Client: My target is a DUF4288 domain-containing protein from Gammaproteobacteria, and my starting binder is a 112-residue nanobody.

Target sequence: MLGLVKGNDQTIGFVYYCLLCGVINMDEVNRWAEKVIGENEVSDLPDYIFDLIDFKGEVTELRRLIGLFPSWECTKAQDRAVCGIAVKRGEKLSQDDVSFNEEQALEALKKHPEIEKLFRETFPFIDL

Starting nanobody: EVQLVESGGGLVQAGGSLRLSCVASGITNPLGWRAWYRQPPGNERDWVATINPVKTGYADSVKGRFTVSRDNAKNTLYLQMNSLEPEDTATYYCWDLQDNIWGQGTLVTVSS

Structure prediction before any mutation:
């Protein structure tokens, strides 16, 4: 299943999680939407996907466009692994917010290949 | 039981300041991503700020006036609100993105 709607929202949940966490940017959300449209039948897609192609608004407007509060459940170790992706992409971790460093985030990513696999499958156009 | 409890709301004159707190308990990921949202009277909830290990983010309407921070030892999220305007009047909610849990909200009223 696509994971794009209420009751089955894992895919949009992961995309939204990555956006709010600064792992991806809005242009990459736009590119992701293009990928989804290219890979699926139009009739199988919720309407908001087509609006995401050129969406440039704030996160508040994005959530309203999606029409749900998408969620993606993960463990502490998996959350740290997602931070490892941000580090791999050249981001610095905020000293005010973390009890772990960039090396520990990268190590968590190594220990959780399912997170890197999910990211690469979701955003194949991002060179990780 | 996972719970988020907001506090610090109240009545304040325009130009004033308030500091909101969100205390979290029973959260499965204490380093998880948290956000502040607000619901103005008669409107939907709007994003205000997000804090995560990579960076903070703010809605354009609050940039430069609001600061989000976190005390991980106390499992508490803060929102420092300065230069308050009547348009900031809303119920403010804390949201834990990973557990998809909301607090009960704290009302902020800014009088002109």
């Amino acid at each position: 299943m696509l994971g794009l709607v209420k009751g089955n929202d894992q895919t949009i949940g992961f995309v939204y999680y990555c956006l709010l966490c600064g792992v991806i940017n809005m242009d990459e959300v736009n590119r992701w939407a293009e990928k989804v449209i290219g890979e699926n039948e139009v009739s199988d897609l919720p309407d908001y996907i087509f609006d995401l192609i050129d969406f440039k608004g704030e996160v508040t407007e994005l959530r309203r466009l999606i029409g749900l509060f998408p969620s993606w459940e993960c463990t502490k170790a998996q959350d740290r692994a997602v931070c490892g992706i941000a580090v791999k992409r050249g981001e610095k971790l905020s000293q005010d917010d973390v009890s772990f460093n960039e090396e520990q985030a990268l190590e968590a990513l190594k220990k959780h290949p399912e997170i890197e696999k999910l990211f690469r499958e979701t955003f194949p156009f991002i060179d990780l | 039981e996972v719970q988020l409890v907001e506090s610090g709301g109240g009545l304040v004159q325009a130009g004033g300041s308030l500091r909101l707190s969100c205390v979290a308990s029973g959260i499965t990921n204490p380093l998880g991503w948290r956000a502040w949202y607000r619901q103005p009277p008669g409107n939907e909830r709007d994003w205000v700020a997000t804090i995560n290990p990579v960076k903070t983010g703010y809605a354009d309407s609050v940039k430069g006036r609001f600061t989000v921070s976190r005390d991980n030892a106390k499992n508490t999220l803060y929102l420092q609100m300065n230069s308050l305007e009547p348009e900031d009047t809303a119920t403010y909610y804390c949201w834990d993105l990973q557990d998809n849990i909301w607090g009960q909200g704290t009302l902020v009223t800014v009088s002109s």

How does the nanobody sit on the target?

Consultant: All structures and binding effects here are computed predictions, not laboratory measurements. Numbering is sequential along each chain, with no antibody scheme.

In the binder's CDR1, N29 and P30 lie against target K76, and W33 meets target C21. In CDR2, P53 rests on target C83 and V98, and V54 on target E91. In CDR3, W95, L97 and Q98 cover target Y16 and Y17. The framework joins in: Y37 and W102 touch target F69, while E44 and D46 form salt bridges with the target's R63 and R64 patch.

Client: True or false: the V54→M variant is expected to outperform the starting design in binding.

Consultant: False, the two are predicted to roughly tie. The binder's valine touches target E91, but the methionine variant has no reliable modelled position, so its contacts are unknown. Both side chains are nonpolar, which may be why the swap is tolerated. The starting design remains the running best.

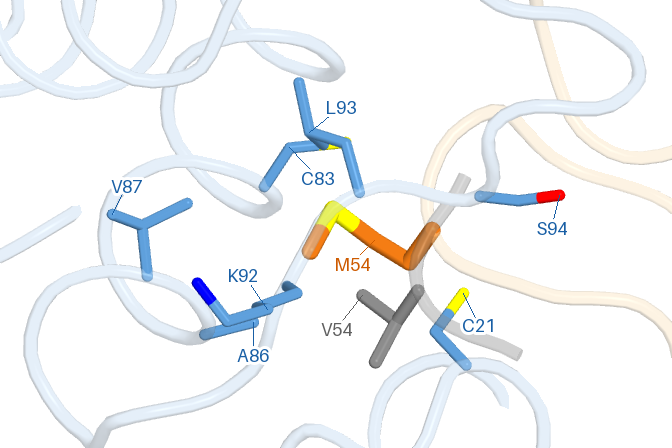
V54→M near target C21, C83, A86 and L93, with the old side chain gray, the new one orange and target residues blue. In every panel, a dashed line is a polar contact in that particular model; the description keeps to bonds found in a majority of the models.

Client: What's the predicted effect of Q98→E on binding?

Consultant: Negative. Q98 in CDR3 lies against target Y17 and C74. Glutamate has much the same shape but adds a charge and loses the amide's hydrogen-bond donor. That may be costly against uncharged neighbours, though the variant's placement is too uncertain to say.

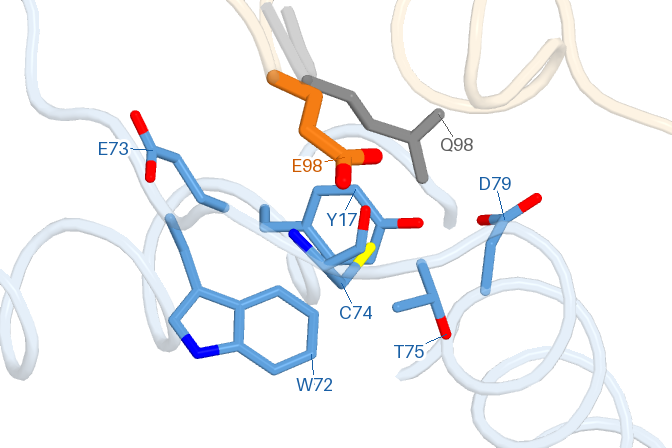
Q98→E laid onto the earlier design's pose, near target Y17, E73, C74 and D79.

Client: Does T50→R help or hurt?

Consultant: It hurts predicted binding. T50 in CDR2 only grazes target L20, and where the arginine would settle is unclear. My inference is that a long, charged side chain is hard to accommodate beside that leucine.

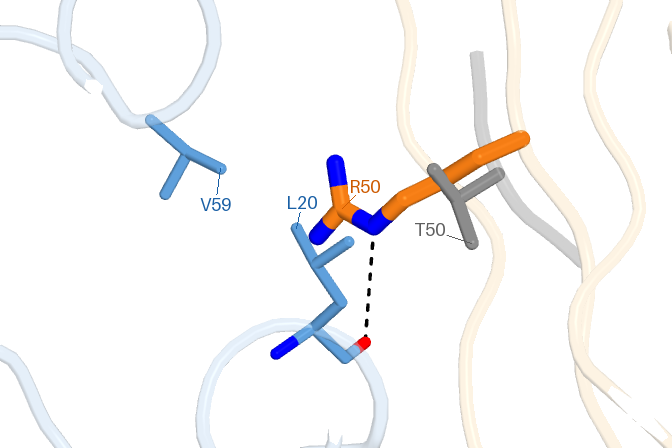
T50→R beside target L20 and V59.

Client: Does P53→Q make this a better binder?

Consultant: No, a worse one, by prediction. The binder's proline sits against target C83 and V98, and its backbone hydrogen-bonds to that of target S94. There is no dependable pose for the variant, but glutamine is more polar and flexible, so it may suit that nonpolar spot less well and loosen CDR2.

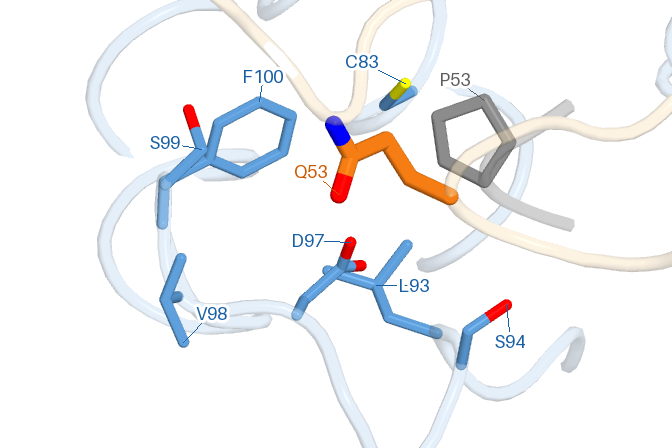
P53→Q among target C83, S94, V98 and F100.

Client: Would you label the V54→R variant a gain, a loss or neutral for binding?

Consultant: A predicted loss. Since the binder's valine touches target E91, a salt bridge from arginine might seem likely, but no trustworthy pose supports one. An opposite charge nearby does not guarantee a useful pairing.

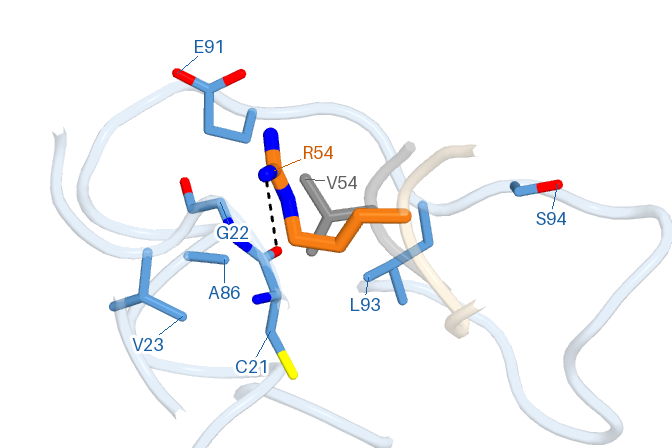
V54→R near target C21, A86, E91 and L93.

Client: True or false: V54→Y would beat the running best.

Consultant: False, it is expected to bind less well. What replaces valine's contact with target E91 is unresolved. Tyrosine's broad, rigid ring may be harder to fit here than methionine's flexible chain.

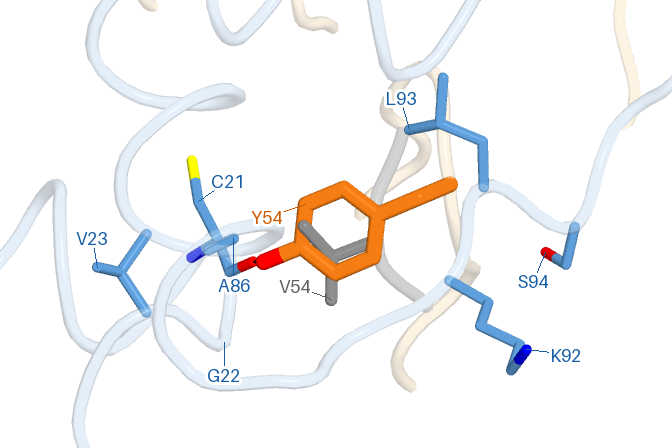
V54→Y near target G22, V23, A86 and L93.

Client: What's the verdict on V54→S?

Consultant: Negative, in the predictions. Serine is small and polar, with less surface to offer target E91 than valine has. Its contacts can't be assigned, but the result suggests that excess bulk is not the only way to lose at this position.

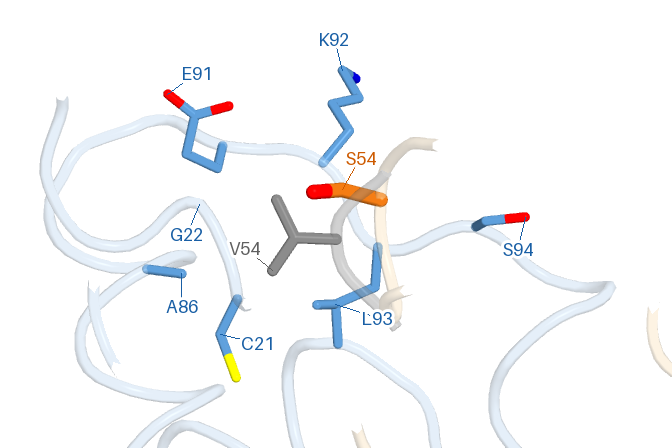
V54→S near target C21, A86, E91 and S94.

Client: And P53→V, does that help or hurt?

Consultant: It is predicted to hurt. Valine is nonpolar and could in principle lie on target C83 and V98 as proline does, although the variant has no settled pose. Proline's ring also restrains the backbone, which may prepare CDR2 for its hydrogen bond with target S94.

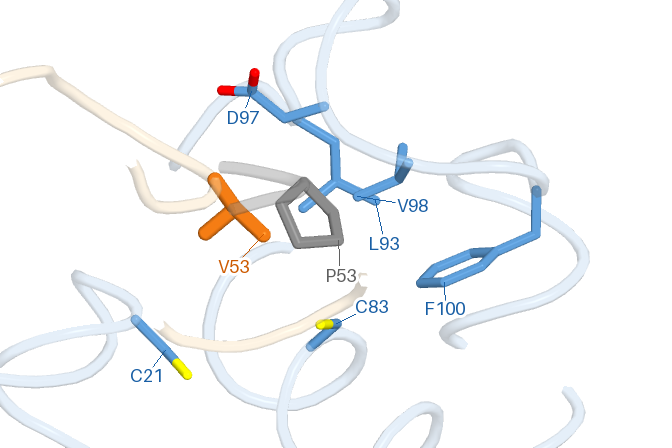
P53→V among target C83, L93, V98 and F100.

Client: Is the nanobody a better binder with V54→D?

Consultant: No, it is modelled as a worse one. The change puts a negative charge where valine touches target E91, itself negative. Repulsion and the loss of nonpolar surface are both plausible, but there is no firm geometry to check them against.

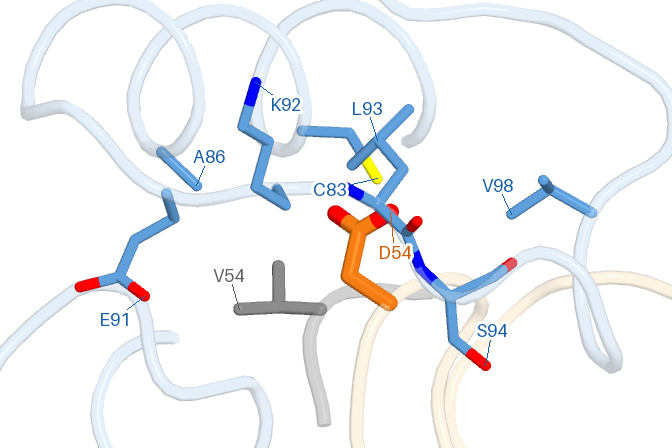
V54→D laid onto the earlier design's pose, near target C83, A86, E91 and L93.

Client: Gain, loss or neutral for L97→K?

Consultant: A loss in computed binding. L97 in CDR3 leans on target Y17, a natural pairing of leucine with an aromatic ring. The lysine variant can't be placed with confidence, but I suspect that partly burying its charge is costly.

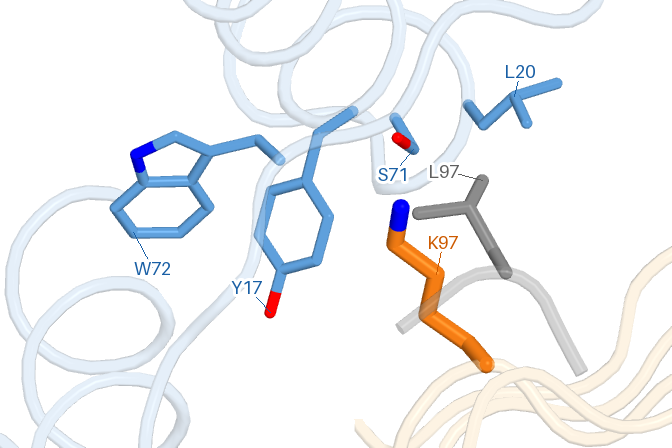
L97→K near target Y17, L20, S71 and W72.

Client: True or false: the P30→N variant would outperform the running best.

Consultant: False, their predicted binding is about the same. P30 in CDR1 touches target K76, and the asparagine's contacts are uncertain. The tie suggests that proline is not essential here. The running best is still the starting design.

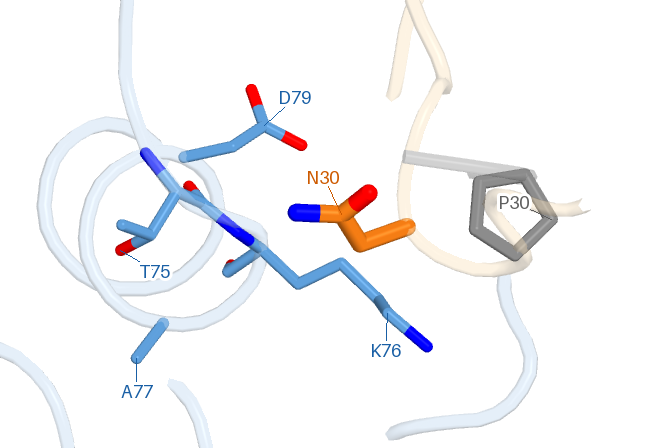
P30→N laid onto the earlier design's pose, near target T75, K76 and D79.

Client: What's the effect of P30→D on binding?

Consultant: Positive, as modelled. Where proline rests on target K76, aspartate forms a salt bridge with target R80. Nearby, binder N29 gains a hydrogen bond to the backbone of target K76, and binder L31 meets target D79. Farther off, binder V54 reaches target G22, while binder R70 loses its hydrogen bond to the backbone of target D97.

Asparagine is almost the same size and only ties, so the charge is the likely source of the gain. P30→D is carried forward as the running best.

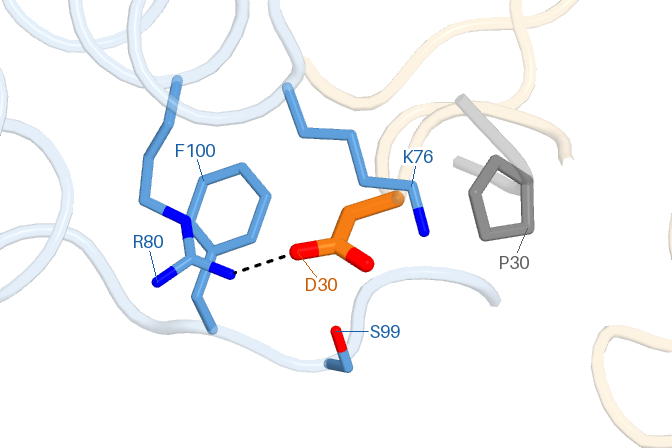
P30→D with the old binder laid onto the new pose, near target K76, R80, S99 and F100.

Client: On that background, does P53→I help or hurt?

Consultant: It hurts, according to the prediction. Isoleucine keeps the contact with target C83 and the backbone bond with S94, and trades target V98 for L93 and F100. Some contacts appear elsewhere, including a hydrogen bond from binder N52 to the backbone of target C21. Others go, including the hydrogen bonds of binder N29 with target K76 and binder W47 with target T60.

This mixed exchange doesn't explain the result by itself. With glutamine, valine and isoleucine all falling short, I infer that proline's shape and rigidity matter.

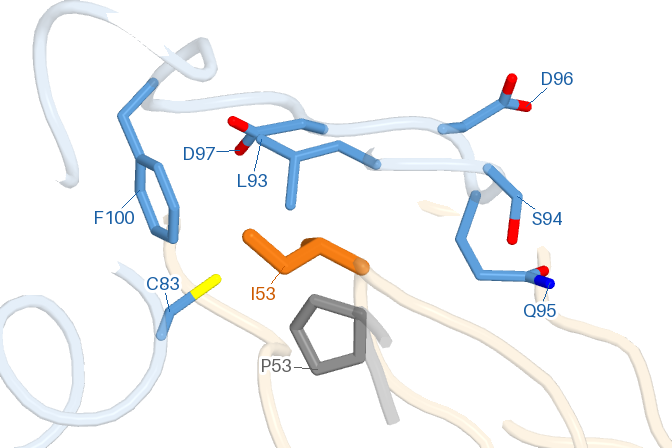
P53→I among target C83, L93, S94 and F100.

Client: Does D30→T make a better binder?

Consultant: No, the predicted binding is weaker. The salt bridge with target R80 disappears, and threonine only brushes target K76. Binder N29 also loses its bond to the K76 backbone, and binder Y37 loses its contacts with target Y16 and F69. This fits the idea that position 30 benefits from a negative charge, so D30 stays.

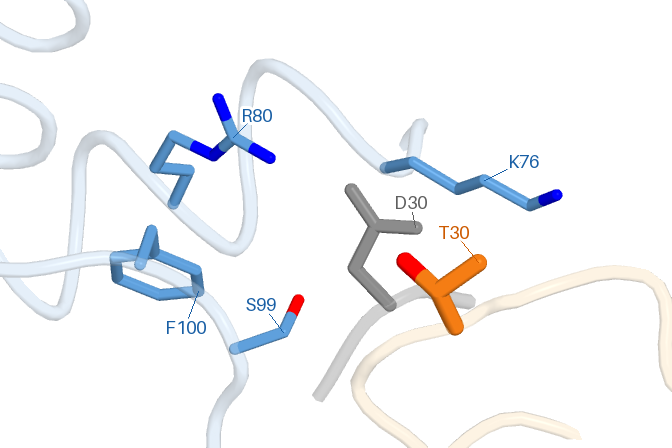
D30→T near target K76, R80, S99 and F100.

Client: How would you label N100→Q: gain, loss or neutral?

Consultant: Loss is the prediction. N100 in CDR3 lies against target S71, whereas the longer glutamine hydrogen-bonds to the backbone of target W72. Binder Q98 picks up target K76, but the contacts that binder N29, L31 and V54 gain with P30→D all disappear. The extra reach may shift the binder enough to outweigh the new bond.

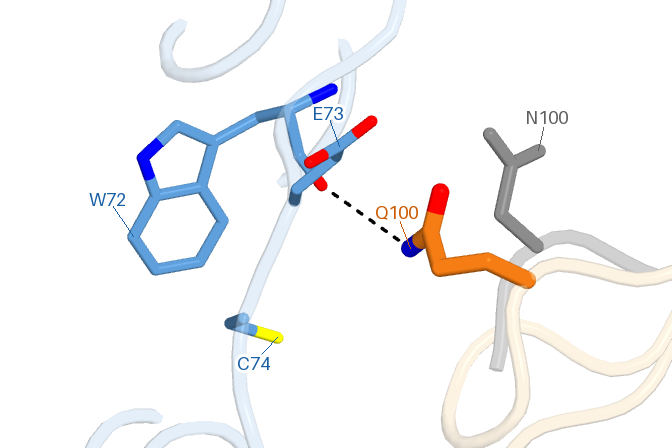
N100→Q with the old binder laid onto the new pose, near target W72, E73 and C74.

Client: True or false: W33→L would bind better than the running best.

Consultant: True, and the predicted margin is large. In the running best, this CDR1 tryptophan makes no consistent contact with the target. Leucine nestles against target Y17, L20 and C21, a largely nonpolar patch on a helix.

Binder T50 now rests on target L20, binder I51 meets target Q95, and binder D30 adds a hydrogen bond to target S99. In exchange, binder N29 lets go of target K76, and binder L31 of target D79. The smaller side chain probably fits the patch better and lets the neighbouring loops settle. W33→L joins P30→D in the running best.

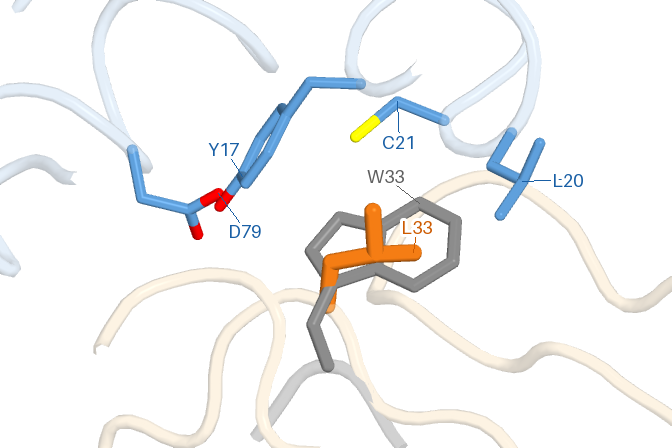
W33→L near target Y17, L20, C21 and D79.

Client: What does V54→N do to binding?

Consultant: The computed effect is negative. In the current running best, valine touches target C83, A86 and E91, and its backbone hydrogen-bonds to target S94. Asparagine trades these for a hydrogen bond to the backbone of target C21. Binder D30 also loses target S99 and F100, and binder R70 loses a salt bridge with target D97. A polar amide seems a poor substitute for compact nonpolar packing, so valine stays.

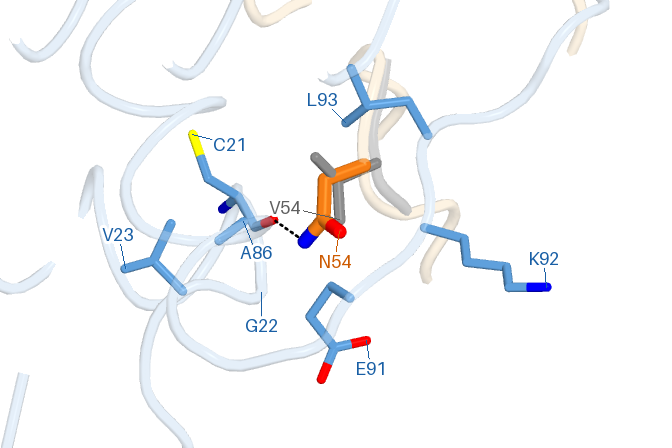
V54→N near target C21, G22, A86 and E91.

Client: Does N100→H help or hurt?

Consultant: It hurts predicted binding severely. The binder's asparagine lies against target S71 and E73 and hydrogen-bonds to S71. Histidine touches both but loses the bond. Elsewhere, binder V54, K55 and L97 gain contacts with target C21, G22 and L20 respectively, while binder T50 leaves target L20, V54 loses its bond to target S94, and R70 loses its salt bridge with target D97.

Glutamine and histidine are both larger than asparagine, so I infer that extra size here disturbs the wider fit. The change is not kept.

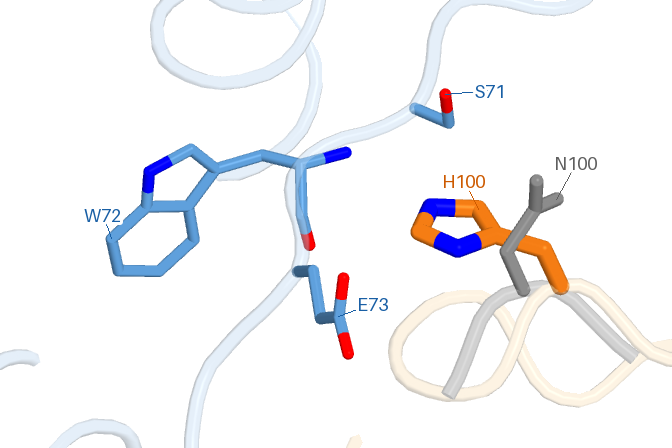
N100→H beside target S71, W72 and E73.

Client: Which design comes out best overall?

Consultant: The P30→D/W33→L variant, which is predicted to bind far better than the starting design and has a confidently modelled interface.

Its sequence is: EVQLVESGGGLVQAGGSLRLSCVASGITNDLGLRAWYRQPPGNERDWVATINPVKTGYADSVKGRFTVSRDNAKNTLYLQMNSLEPEDTATYYCWDLQDNIWGQGTLVTVSS

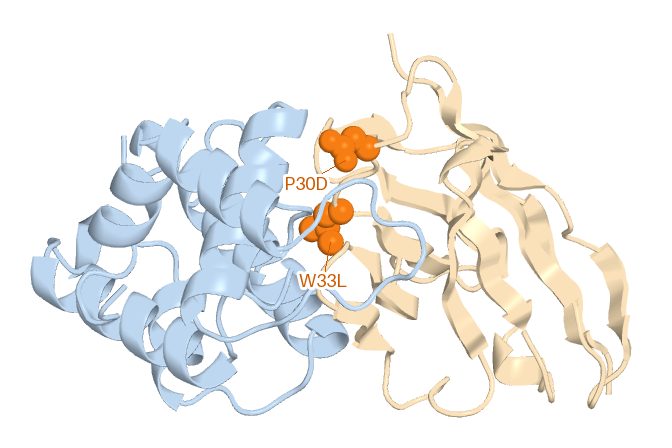
The whole P30→D/W33→L complex, with the target pale blue, the binder pale orange and the changed side chains as orange spheres.

Client: So what does this target want from a binder?

Consultant: In CDR1, the predictions favor a negative charge at position 30 to pair with target R80, and leucine over tryptophan at 33 to fit target Y17, L20 and C21.

In CDR2, they favor threonine over arginine at 50, and proline at 53 against target C83, V98 and F100. At 54 they favor a nonpolar, non-aromatic side chain, with valine and methionine about equal. In CDR3, they prefer leucine at 97 and uncharged glutamine at 98 beside target Y17, and the short asparagine at 100, which bonds to target S71.

The framework also carries part of the modelled interface. Binder Y37 and W102, with W95 of CDR3, gather around target Y16 and F69, and binder E44, D46 and R70 pair with target R63, R64 and D97. No variant tests these positions, so their importance is inferred from contacts alone.

The predictions argue against replacing the binder's P53, putting polar, charged or aromatic residues at 54, enlarging N100, or adding positive charge at 50 or 97 or negative charge at 98. They favor charge where it forms a clear salt bridge, and snug nonpolar side chains on the target's nonpolar patches.